# One interface, one replacement at a time: a minibinder on a LuxR-type domain

The surface at stake is a shallow, mostly greasy patch. One edge of it is a strand near the start of the target's chain, which offers its backbone for pairing. Beside the strand lie two helical faces lined with aliphatic side chains, and charged residues dot the rim. The target is an HTH luxR-type domain-containing protein from an unclassified Frigoribacterium, and the binder is a 63-residue minibinder that covers this patch with two helices and a pair of strands. Everything below, structures and outcomes alike, was computed by a structure prediction model; nobody measured binding.

The target's sequence: MLVIDADDHPDVVDAARRLREGHDAVVVLGRRLPAVLVRHIVRSGIDAVVSKRASIDELLAVVRRVASGEDHVDPRLAATVLRAEACPLTPRERDVLRLVDRSLSTRQCAAELHLAEGTVRNLISSAVRKVGAPDRGRAASDARDLGWI

The starting binder's sequence: DFFIRLAAVRESAALMVPDGKIGRSAILYRGQLYEITFRQDGDRLTQVVREATEEEVRAHAAQ

Predicted starting complex, target first:
């Protein structure tokens, strides 16, 4: 069995491909995986993707399923993919909220995205409205919890 | 932590490694690759954990 810690490893699928030979199963662990990465993992023939929030008992149950030839996607990670598909935010609105979630100021977001500050302020206002949050900080945390960012 | 990942590969080895045989597992943890060698000897499963390179893990898989 090959076990890969996917957090801070941008090429987890490529690592799995390079190391797969001689292993009968591949399991990926992650705490915060983007929905795009989770979809890519699932399509890549990786046998399981498991949240780091799983208990040891949950992880061992997944190992037993995989050993019997079954696939597994952690429901918490699967739910993130499904919620991301229902996301009302535009790509730019998501980009801005990701930076707000990292505690960047409007000026810093504008610099990072190569946009005017007025444009960033409008994106934040639109994103806050679409999330239904009272302010930008809550909008960023709520969007993260929903898997929209 | 590392021990949770070690418990996972040990559970797989207990199920999949035939009696009298050796199984190999790998863990990629915090940018370091570890190779785990298991030996099934009746109801006893022994293990050796070592740091390994990607080349070493592939070379053992090709045997």
């Amino acid at each position: 069995m090959l076990v890969i810690d996917a957090d801070d490893h941008p090429d987890v699928v490529d690592a799995a491909r390079r190391l797969r030979e001689g292993h009968d199963a591949v399991v990926v662990l992650g705490r915060r995986l983007p929905a795009v990465l989770v979809r890519h993992i699932v399509r890549s023939g990786i046998d399981a993707v498991v949240s780091k929030r799983a208990s040891i008992d949950e992880l061992l149950a997944v190992v037993r399923r995989v050993a019997s030839g079954e696939d597994h996607v952690d429901p918490r990670l699967a739910a993130t993919v499904l919620r991301a598909e229902a996301c009302p935010l535009t790509p730019r609105e998501r980009d801005v909220l990701r930076l707000v979630d990292r505690s960047l100021s409007t000026r810093q977001c504008a610099a990072e995205l190569h946009l005017a500050e007025g444009t960033v302020r409008n994106l934040i206002s639109s994103a806050v409205r679409k999330v239904g949050a009272p302010d930008r900080g809550r909008a960023a945390s709520d969007a993260r919890d929903l898997g929209w960012i | 932590d590392f021990f949770i990942r070690l418990a996972a590969v040990r559970e797989s080895a207990a199920l999949m490694v035939p009696d009298g045989k050796i199984g190999r597992s790998a863990i990629l943890y915090r940018g370091q690759l570890y190779e785990i060698t298991f030996r099934q000897d009746g109801d006893r499963l022994t293990q050796v954990v070592r740091e390994a390179t990607e080349e070493e893990v592939r070379a053992h898989a090709a045997q």

In the starting model, the binder's first helix did much of the work. Its R5 paired with target D5, V9 sat on M1 and V3, E11 formed a salt bridge with R64, and L15 and M16 covered R64 and A67. The binder's A26 and L28 joined the target's strand backbone to backbone. Its second helix used E54 to reach R18 and L19.

Each step below was tried on the running best, meaning the best-predicted design up to that point.

## Step 1: L15Y

The model was given L15Y alone, and it appeared to impair binding to the target severely, so the start remained the running best. L15 sits on the binder's first helix, where it rested against target R64. With tyrosine there, the model no longer placed the binder with confidence. The likely reason is size: a bulky ring replaced a compact aliphatic side chain.

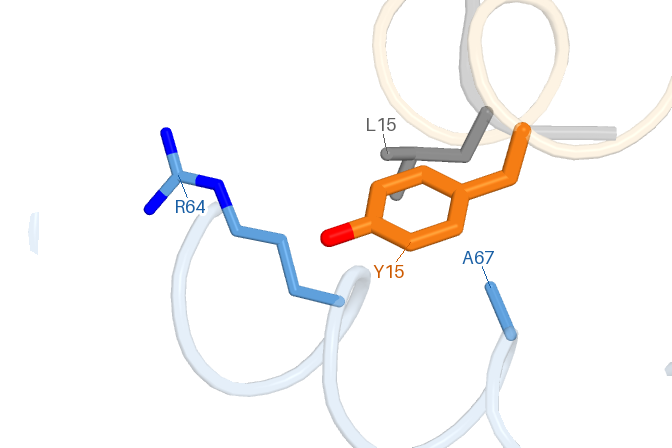
Binder L15Y beside target R64 and A67, with the old side chain in gray, the new one in orange and the target in blue. These views use one predicted model apiece and draw its polar contacts as dashes; the text follows the consensus of the predictions, so the two can differ.

## Step 2: V9I/L15Y/E54D

In the presence of V9I/L15Y/E54D, predicted binding appeared greatly diminished, and the running best stood. V9 had touched target M1 and V3, while E54, on the second helix, had paired with R18 and covered L19. No reliable placement came back. L15Y had already been enough to cause this on its own, so the two milder replacements, one adding a carbon and one shortening an acid, can't be judged here.

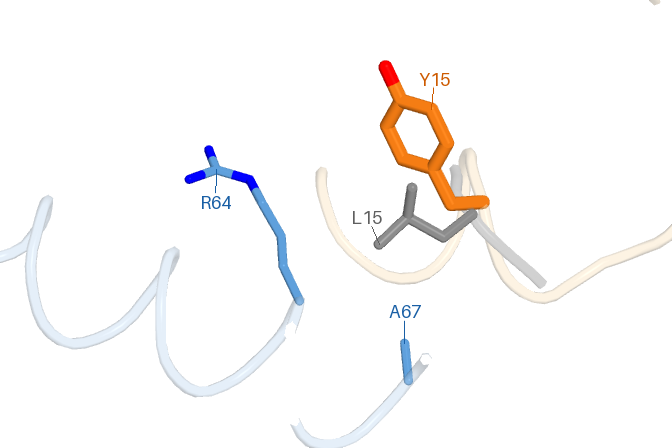
Binder L15Y near target R64 and A67, laid onto the earlier design's pose.

## Step 3: A8Y/E11W/Y29Q/R58D

For A8Y/E11W/Y29Q/R58D, the predicted outcome was a large loss of affinity, and the set was dropped. A8 had lain snugly on target L59, and E11 had paired with R64 while covering L60 and V63. Y29 and R58 had only light contact, with D5 and R18. The confident pose disappeared. Tryptophan can't replace the charge of E11, which may have contributed, but the four effects can't be separated.

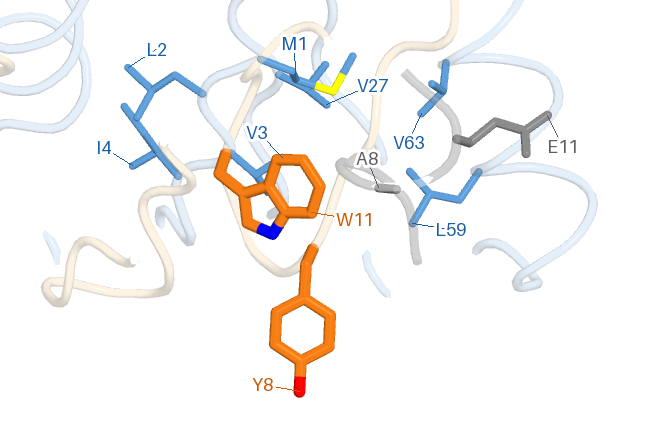
Binder A8Y and E11W near target V3, L59 and V63, laid onto the earlier design's pose.

## Step 4: R5T/A26Q/L28V/A61N

This step modeled R5T/A26Q/L28V/A61N, which appeared to impair binding strongly, leaving the running best unchanged. R5 had paired with target D5 and touched V3 and L29. A26 and L28 had held the target strand through their backbones, with L28's side chain also on I4 and H9. A61 had rested on G22. None of these contacts could be placed reliably afterward. Threonine carries no charge to answer D5, a plausible part of the loss, though no single replacement can be blamed.

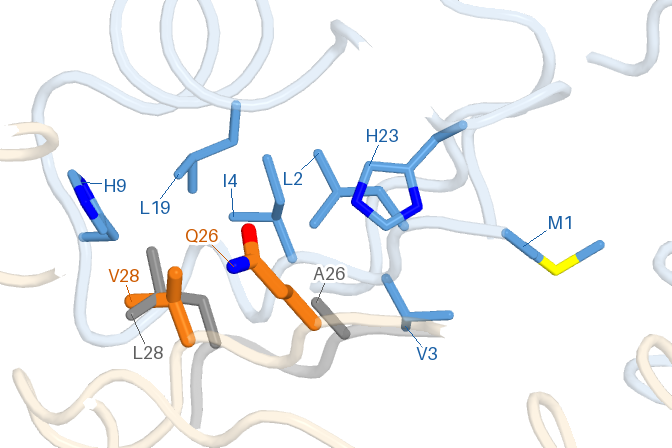
Binder A26Q and L28V near target M1, V3, I4 and H9.

## Step 5: I4R

With I4R in place, binding to the target appeared much diminished by the model's estimate, and isoleucine stayed. I4, near the start of the first helix, had only brushed target L59. Arginine swapped a greasy side chain for a long, charged one, and the pose was no longer dependable. So little contact was at stake beforehand that the contacts don't explain a drop this large.

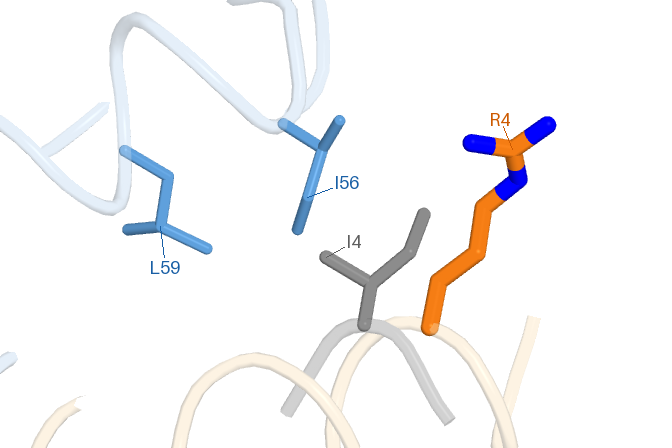
Binder I4R near target I56 and L59.

## Step 6: V9Y/L15I/Y29K/L33I

For V9Y/L15I/Y29K/L33I, the prediction was again a large loss of affinity, and nothing was carried forward. V9 had covered target M1 and V3, L15 had covered R64, and L33, on the second strand, had covered L19. Y29 had barely met D5. The model gave no trustworthy arrangement for the new set. Tyrosine is much larger than valine, so crowding at position 9 is possible, but the step doesn't isolate it.

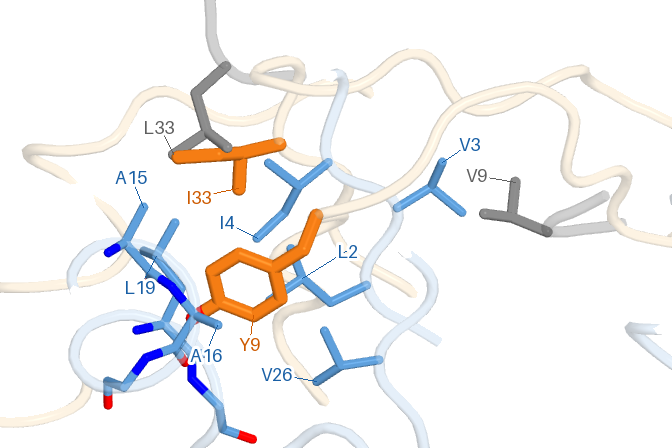
Binder V9Y and L33I near target V3, I4, A15 and L19, laid onto the earlier design's pose.

## Step 7: F3D/I4R/S12Y/I36V

The combination F3D/I4R/S12Y/I36V was modeled next, and it appeared to enhance binding to the target, so all four became part of the running best. S12 had touched only target M1. Y12 reached M1, D24, A25, V63 and A67, and hydrogen-bonded to D24. R4 now bonded to the backbone of A54 and lay on I56, although I4R alone had been predicted to do badly. Positions 3 and 36 had no steady target contact before or after. Tyrosine's broad, partly polar ring is a likely contributor, but the gain belongs to the group.

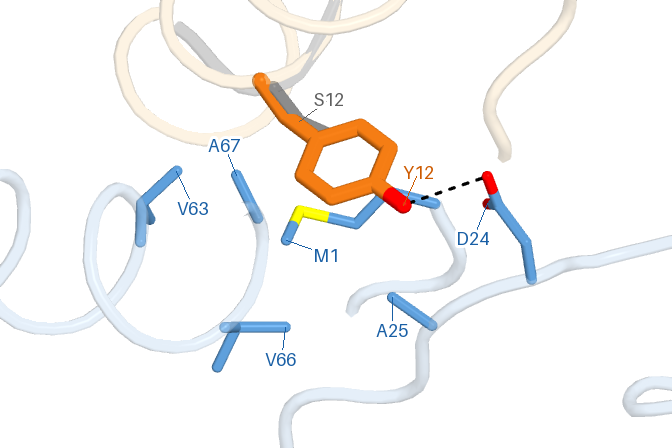
Binder S12Y near target M1, D24, A25, V63 and A67.

## Step 8: M16D

In the presence of M16D, predicted binding appeared sharply diminished, and methionine was kept. M16, on the first helix, had covered target A67. Aspartate put a short, charged group where a long greasy one had been, and the confident placement vanished. This was a single replacement, so the loss is its own. The probable reason is that a charge gains nothing beside alanine.

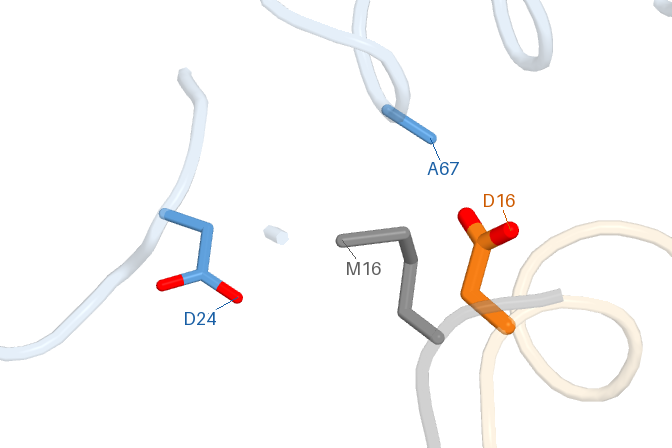
Binder M16D near target D24 and A67.

## Step 9: M16L/S25L/R30N/R58E

For M16L/S25L/R30N/R58E, the model predicted a large loss of affinity, and the running best held. M16 had covered target A67. S25, on the first strand, had hydrogen-bonded to the backbone of M1, while R30 and R58 had only grazed the target, near D8 and near R18 and L19. The pose became unreliable. Leucine can't make the hydrogen bond that serine's hydroxyl made, one possible cause among four replacements.

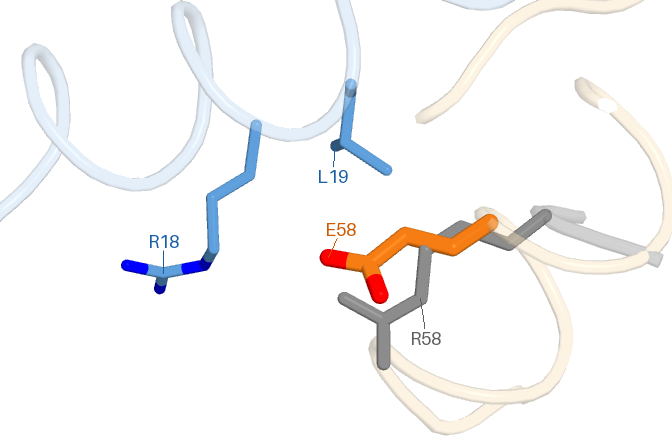
Binder R58E near target R18 and L19.

## Step 10: Y12R/R30E/L33V

The model next received Y12R/R30E/L33V, which appeared to impair binding severely, and the set was set aside. Y12 had spanned target M1, D24, A25, V63 and A67. R30 had lightly touched D8, and L33 had covered L19. No dependable pose remained. Arginine could in principle answer the charge of D24, but it lacks an aromatic ring for the greasy neighbors. R30E also put a negative charge near the acidic D8, so the cause stays shared.

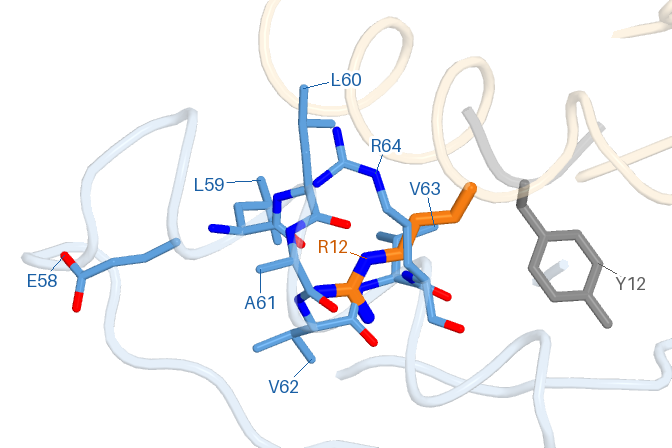
Binder Y12R near target L59, L60, V63 and R64, laid onto the earlier design's pose.

## Step 11: Y12H

With Y12H, binding to the target appeared enhanced in the prediction, and histidine entered the running best. It kept the contact with target M1 and the hydrogen bond to D24, but gave up A25, V63 and A67. The neighboring L15 also lost its touch on A67. On contacts alone this should have looked weaker, so they don't explain the gain. What histidine shares with tyrosine is a ring that can also hydrogen-bond.

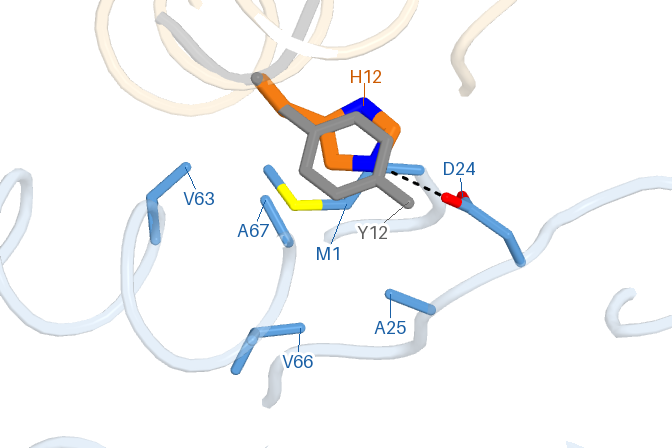
Binder Y12H near target M1, D24, A25, V63 and A67.

## Step 12: E11K/L15A/V57W

For E11K/L15A/V57W, the predicted outcome was a large loss of affinity, and none of it was kept. E11 had paired with target R64 and covered L60 and V63. L15 had also leaned on R64, and V57, on the second helix, had covered L19. The model lost its confident pose. Lysine would set a positive charge against the positive R64, a likely penalty, though L15A and V57W came along with it.

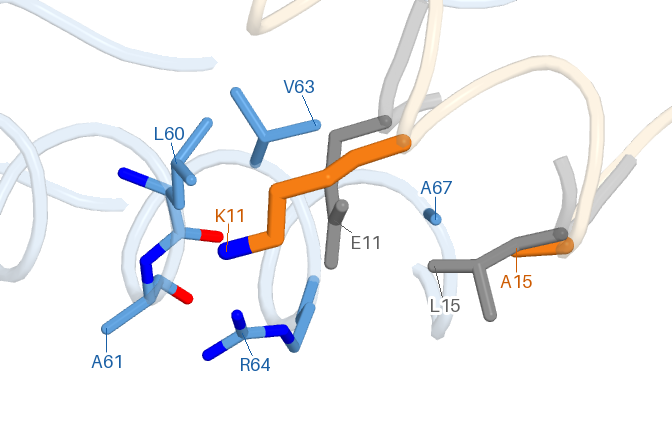
Binder E11K and L15A near target L60, V63, R64 and A67, laid onto the earlier design's pose.

## Step 13: E11K/L28V/G31M

The trio E11K/L28V/G31M was modeled and appeared to impair binding strongly, so the running best carried on unchanged. E11K again removed the acid facing target R64. L28 had paired by backbone with V3 and D5 while its side chain covered I4 and H9, and G31, in the loop, had only skimmed D8. No firm placement resulted. Like charges at R64 are again a reasonable suspicion, but not an isolated one.

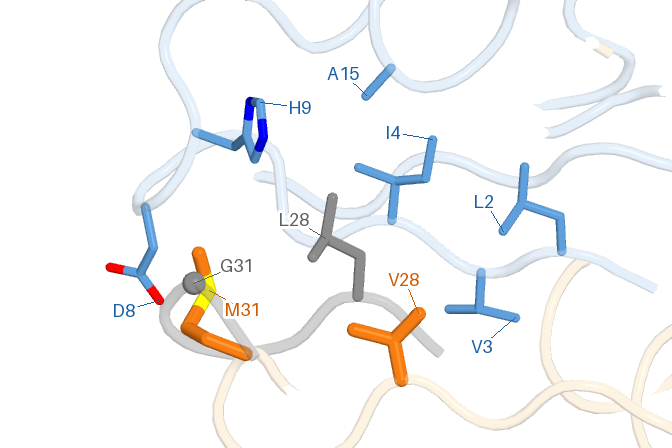
Binder L28V and G31M near target V3, I4, D8 and H9, laid onto the earlier design's pose.

## Step 14: R5L/H12Y/T37V

In the presence of R5L/H12Y/T37V, predicted binding appeared enhanced, and all three were carried forward. L5 gave up the salt bridge with target D5 but kept V3 and L29, and it no longer set a positive charge near K52. Y12 regained A25, V63 and A67, added V66, and kept M1 and the bond to D24. L15 touched A67 again. Position 37 had no steady target contact either way. Leucine suits the greasy pair V3 and L29, a likely help, but the three shares can't be divided.

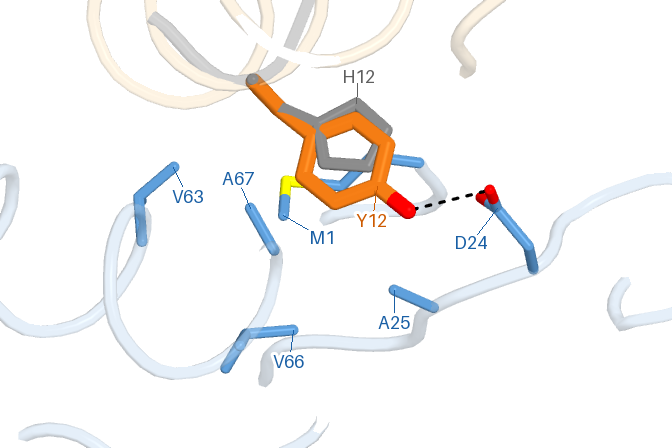
Binder H12Y near target M1, D24, A25, V63, V66 and A67.

## Step 15: L15G

For L15G, the model predicted a plain loss of affinity, and leucine stayed. L15 had covered target R64 and A67; glycine, with no side chain, had no steady contact with the target. The lost greasy contact is the likely reason, and no other replacement clouds the result.

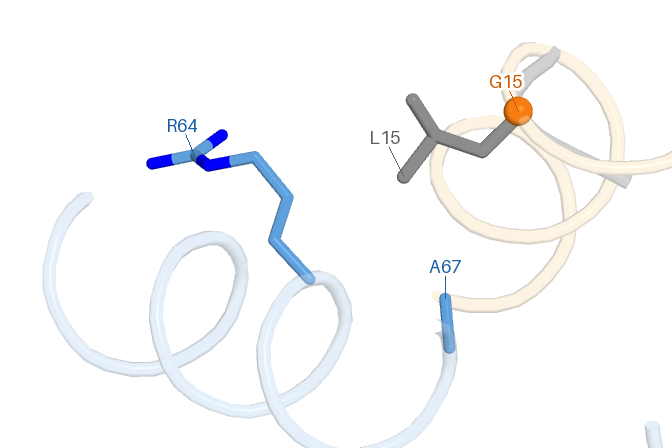
Binder L15G near target R64 and A67.

## Step 16: Y12L

Y12L was modeled by itself and appeared to impair binding severely, so tyrosine stayed. Leucine still touched target M1, V63 and A67, but lost D24, A25 and V66, along with the hydrogen bond to D24. L15 lost A67 too. Leucine is greasy but has neither a ring nor a polar group, which probably accounts for much of the drop.

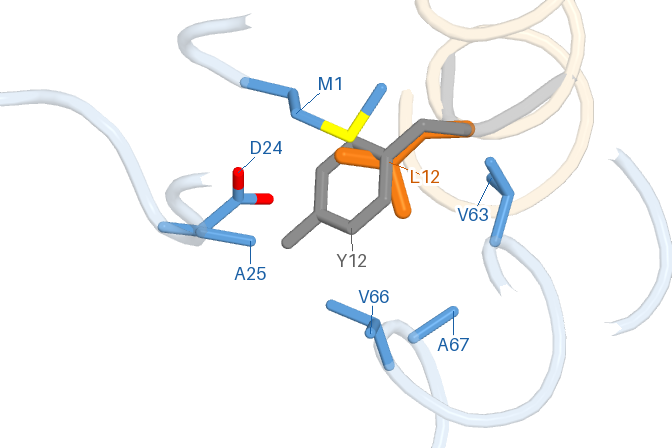
Binder Y12L near target M1, D24, A25, V63, V66 and A67.

## Step 17: R4Y

With R4Y, binding to the target appeared about unaffected in the prediction, and the running best kept its arginine. R4 had bonded to the backbone of target A54 and covered I56. Tyrosine kept both and added L29 and L59. Both side chains pair a polar end with a sizable body, which may be why they came out level.

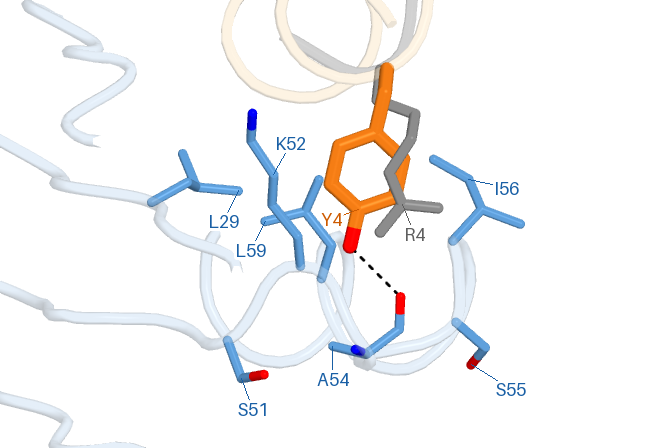
Binder R4Y near target L29, A54, I56 and L59.

## Step 18: R30H

For R30H, the predicted outcome was no real change in affinity, and arginine was retained. R30, in the loop between the binder's strands, had rested on target D8. Histidine only grazed D5 and D8. The contact was small to begin with, so weakening it probably cost little.

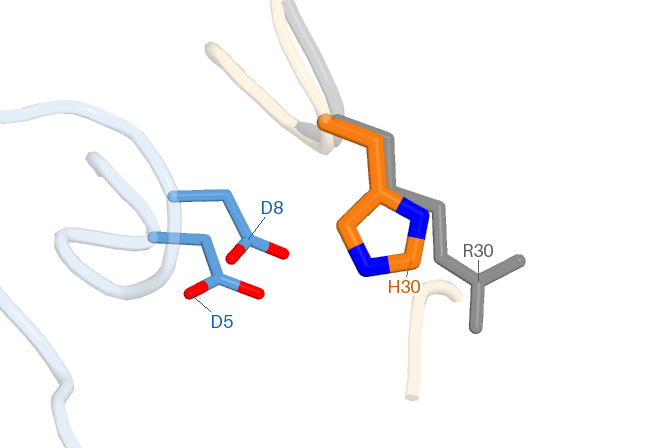
Binder R30H near target D5 and D8.

## The overall best

The best-predicted design was the one reached at step 14. It differs from the start by F3D, I4R, R5L, S12Y, I36V and T37V, and its predicted binding is far stronger than the start's, with a confidently modeled interface.

Its sequence: DFDRLLAAVREYAALMVPDGKIGRSAILYRGQLYEVVFRQDGDRLTQVVREATEEEVRAHAAQ

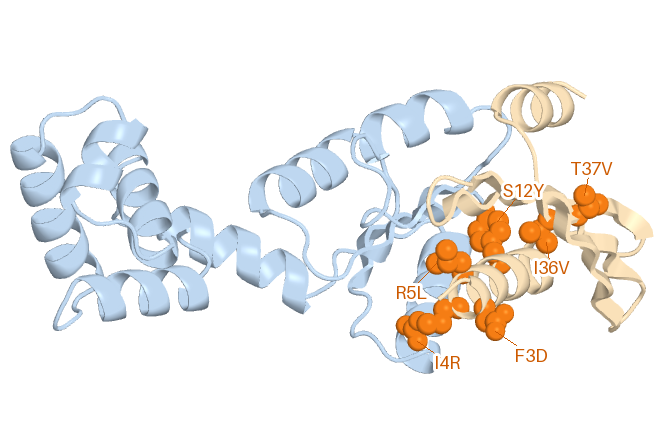
The whole final complex, with the target in pale blue, the binder in pale orange and the side chains that differ from the start as orange spheres.

## What this target wants from a binder

The predictions favor a first helix that is greasy along its center and polar at chosen points. Position 12 is the clearest case. It wants a ring that can also hydrogen-bond to target D24: tyrosine and histidine both did well, while leucine alone did badly, as did arginine in a group. Position 15 wants leucine against R64 and A67, since tyrosine and glycine each hurt on their own. Position 16 wants a greasy side chain over A67 and should not carry an acid; leucine there was tested only in company.

Position 11 is best left as glutamate, facing R64. Lysine and tryptophan appeared only in groups that did badly, so that advice is softer. Position 5 accepted leucine over V3 and L29 within a favorable group. Position 4 depends on its surroundings: arginine looked poor alone in the starting design, yet served well later, where tyrosine matched it.

The strand pairing through A26 and L28, and the contacts of L33, E54 and V57 around L19, are worth preserving. Replacements there came only in mixed sets that did badly, so their individual worth remains open. The loop at position 30 looks more forgiving, at least of histidine. Above all, the predictions advise against oversized side chains at position 15, charge against the greasy patch at position 16, and the loss of the ring at position 12.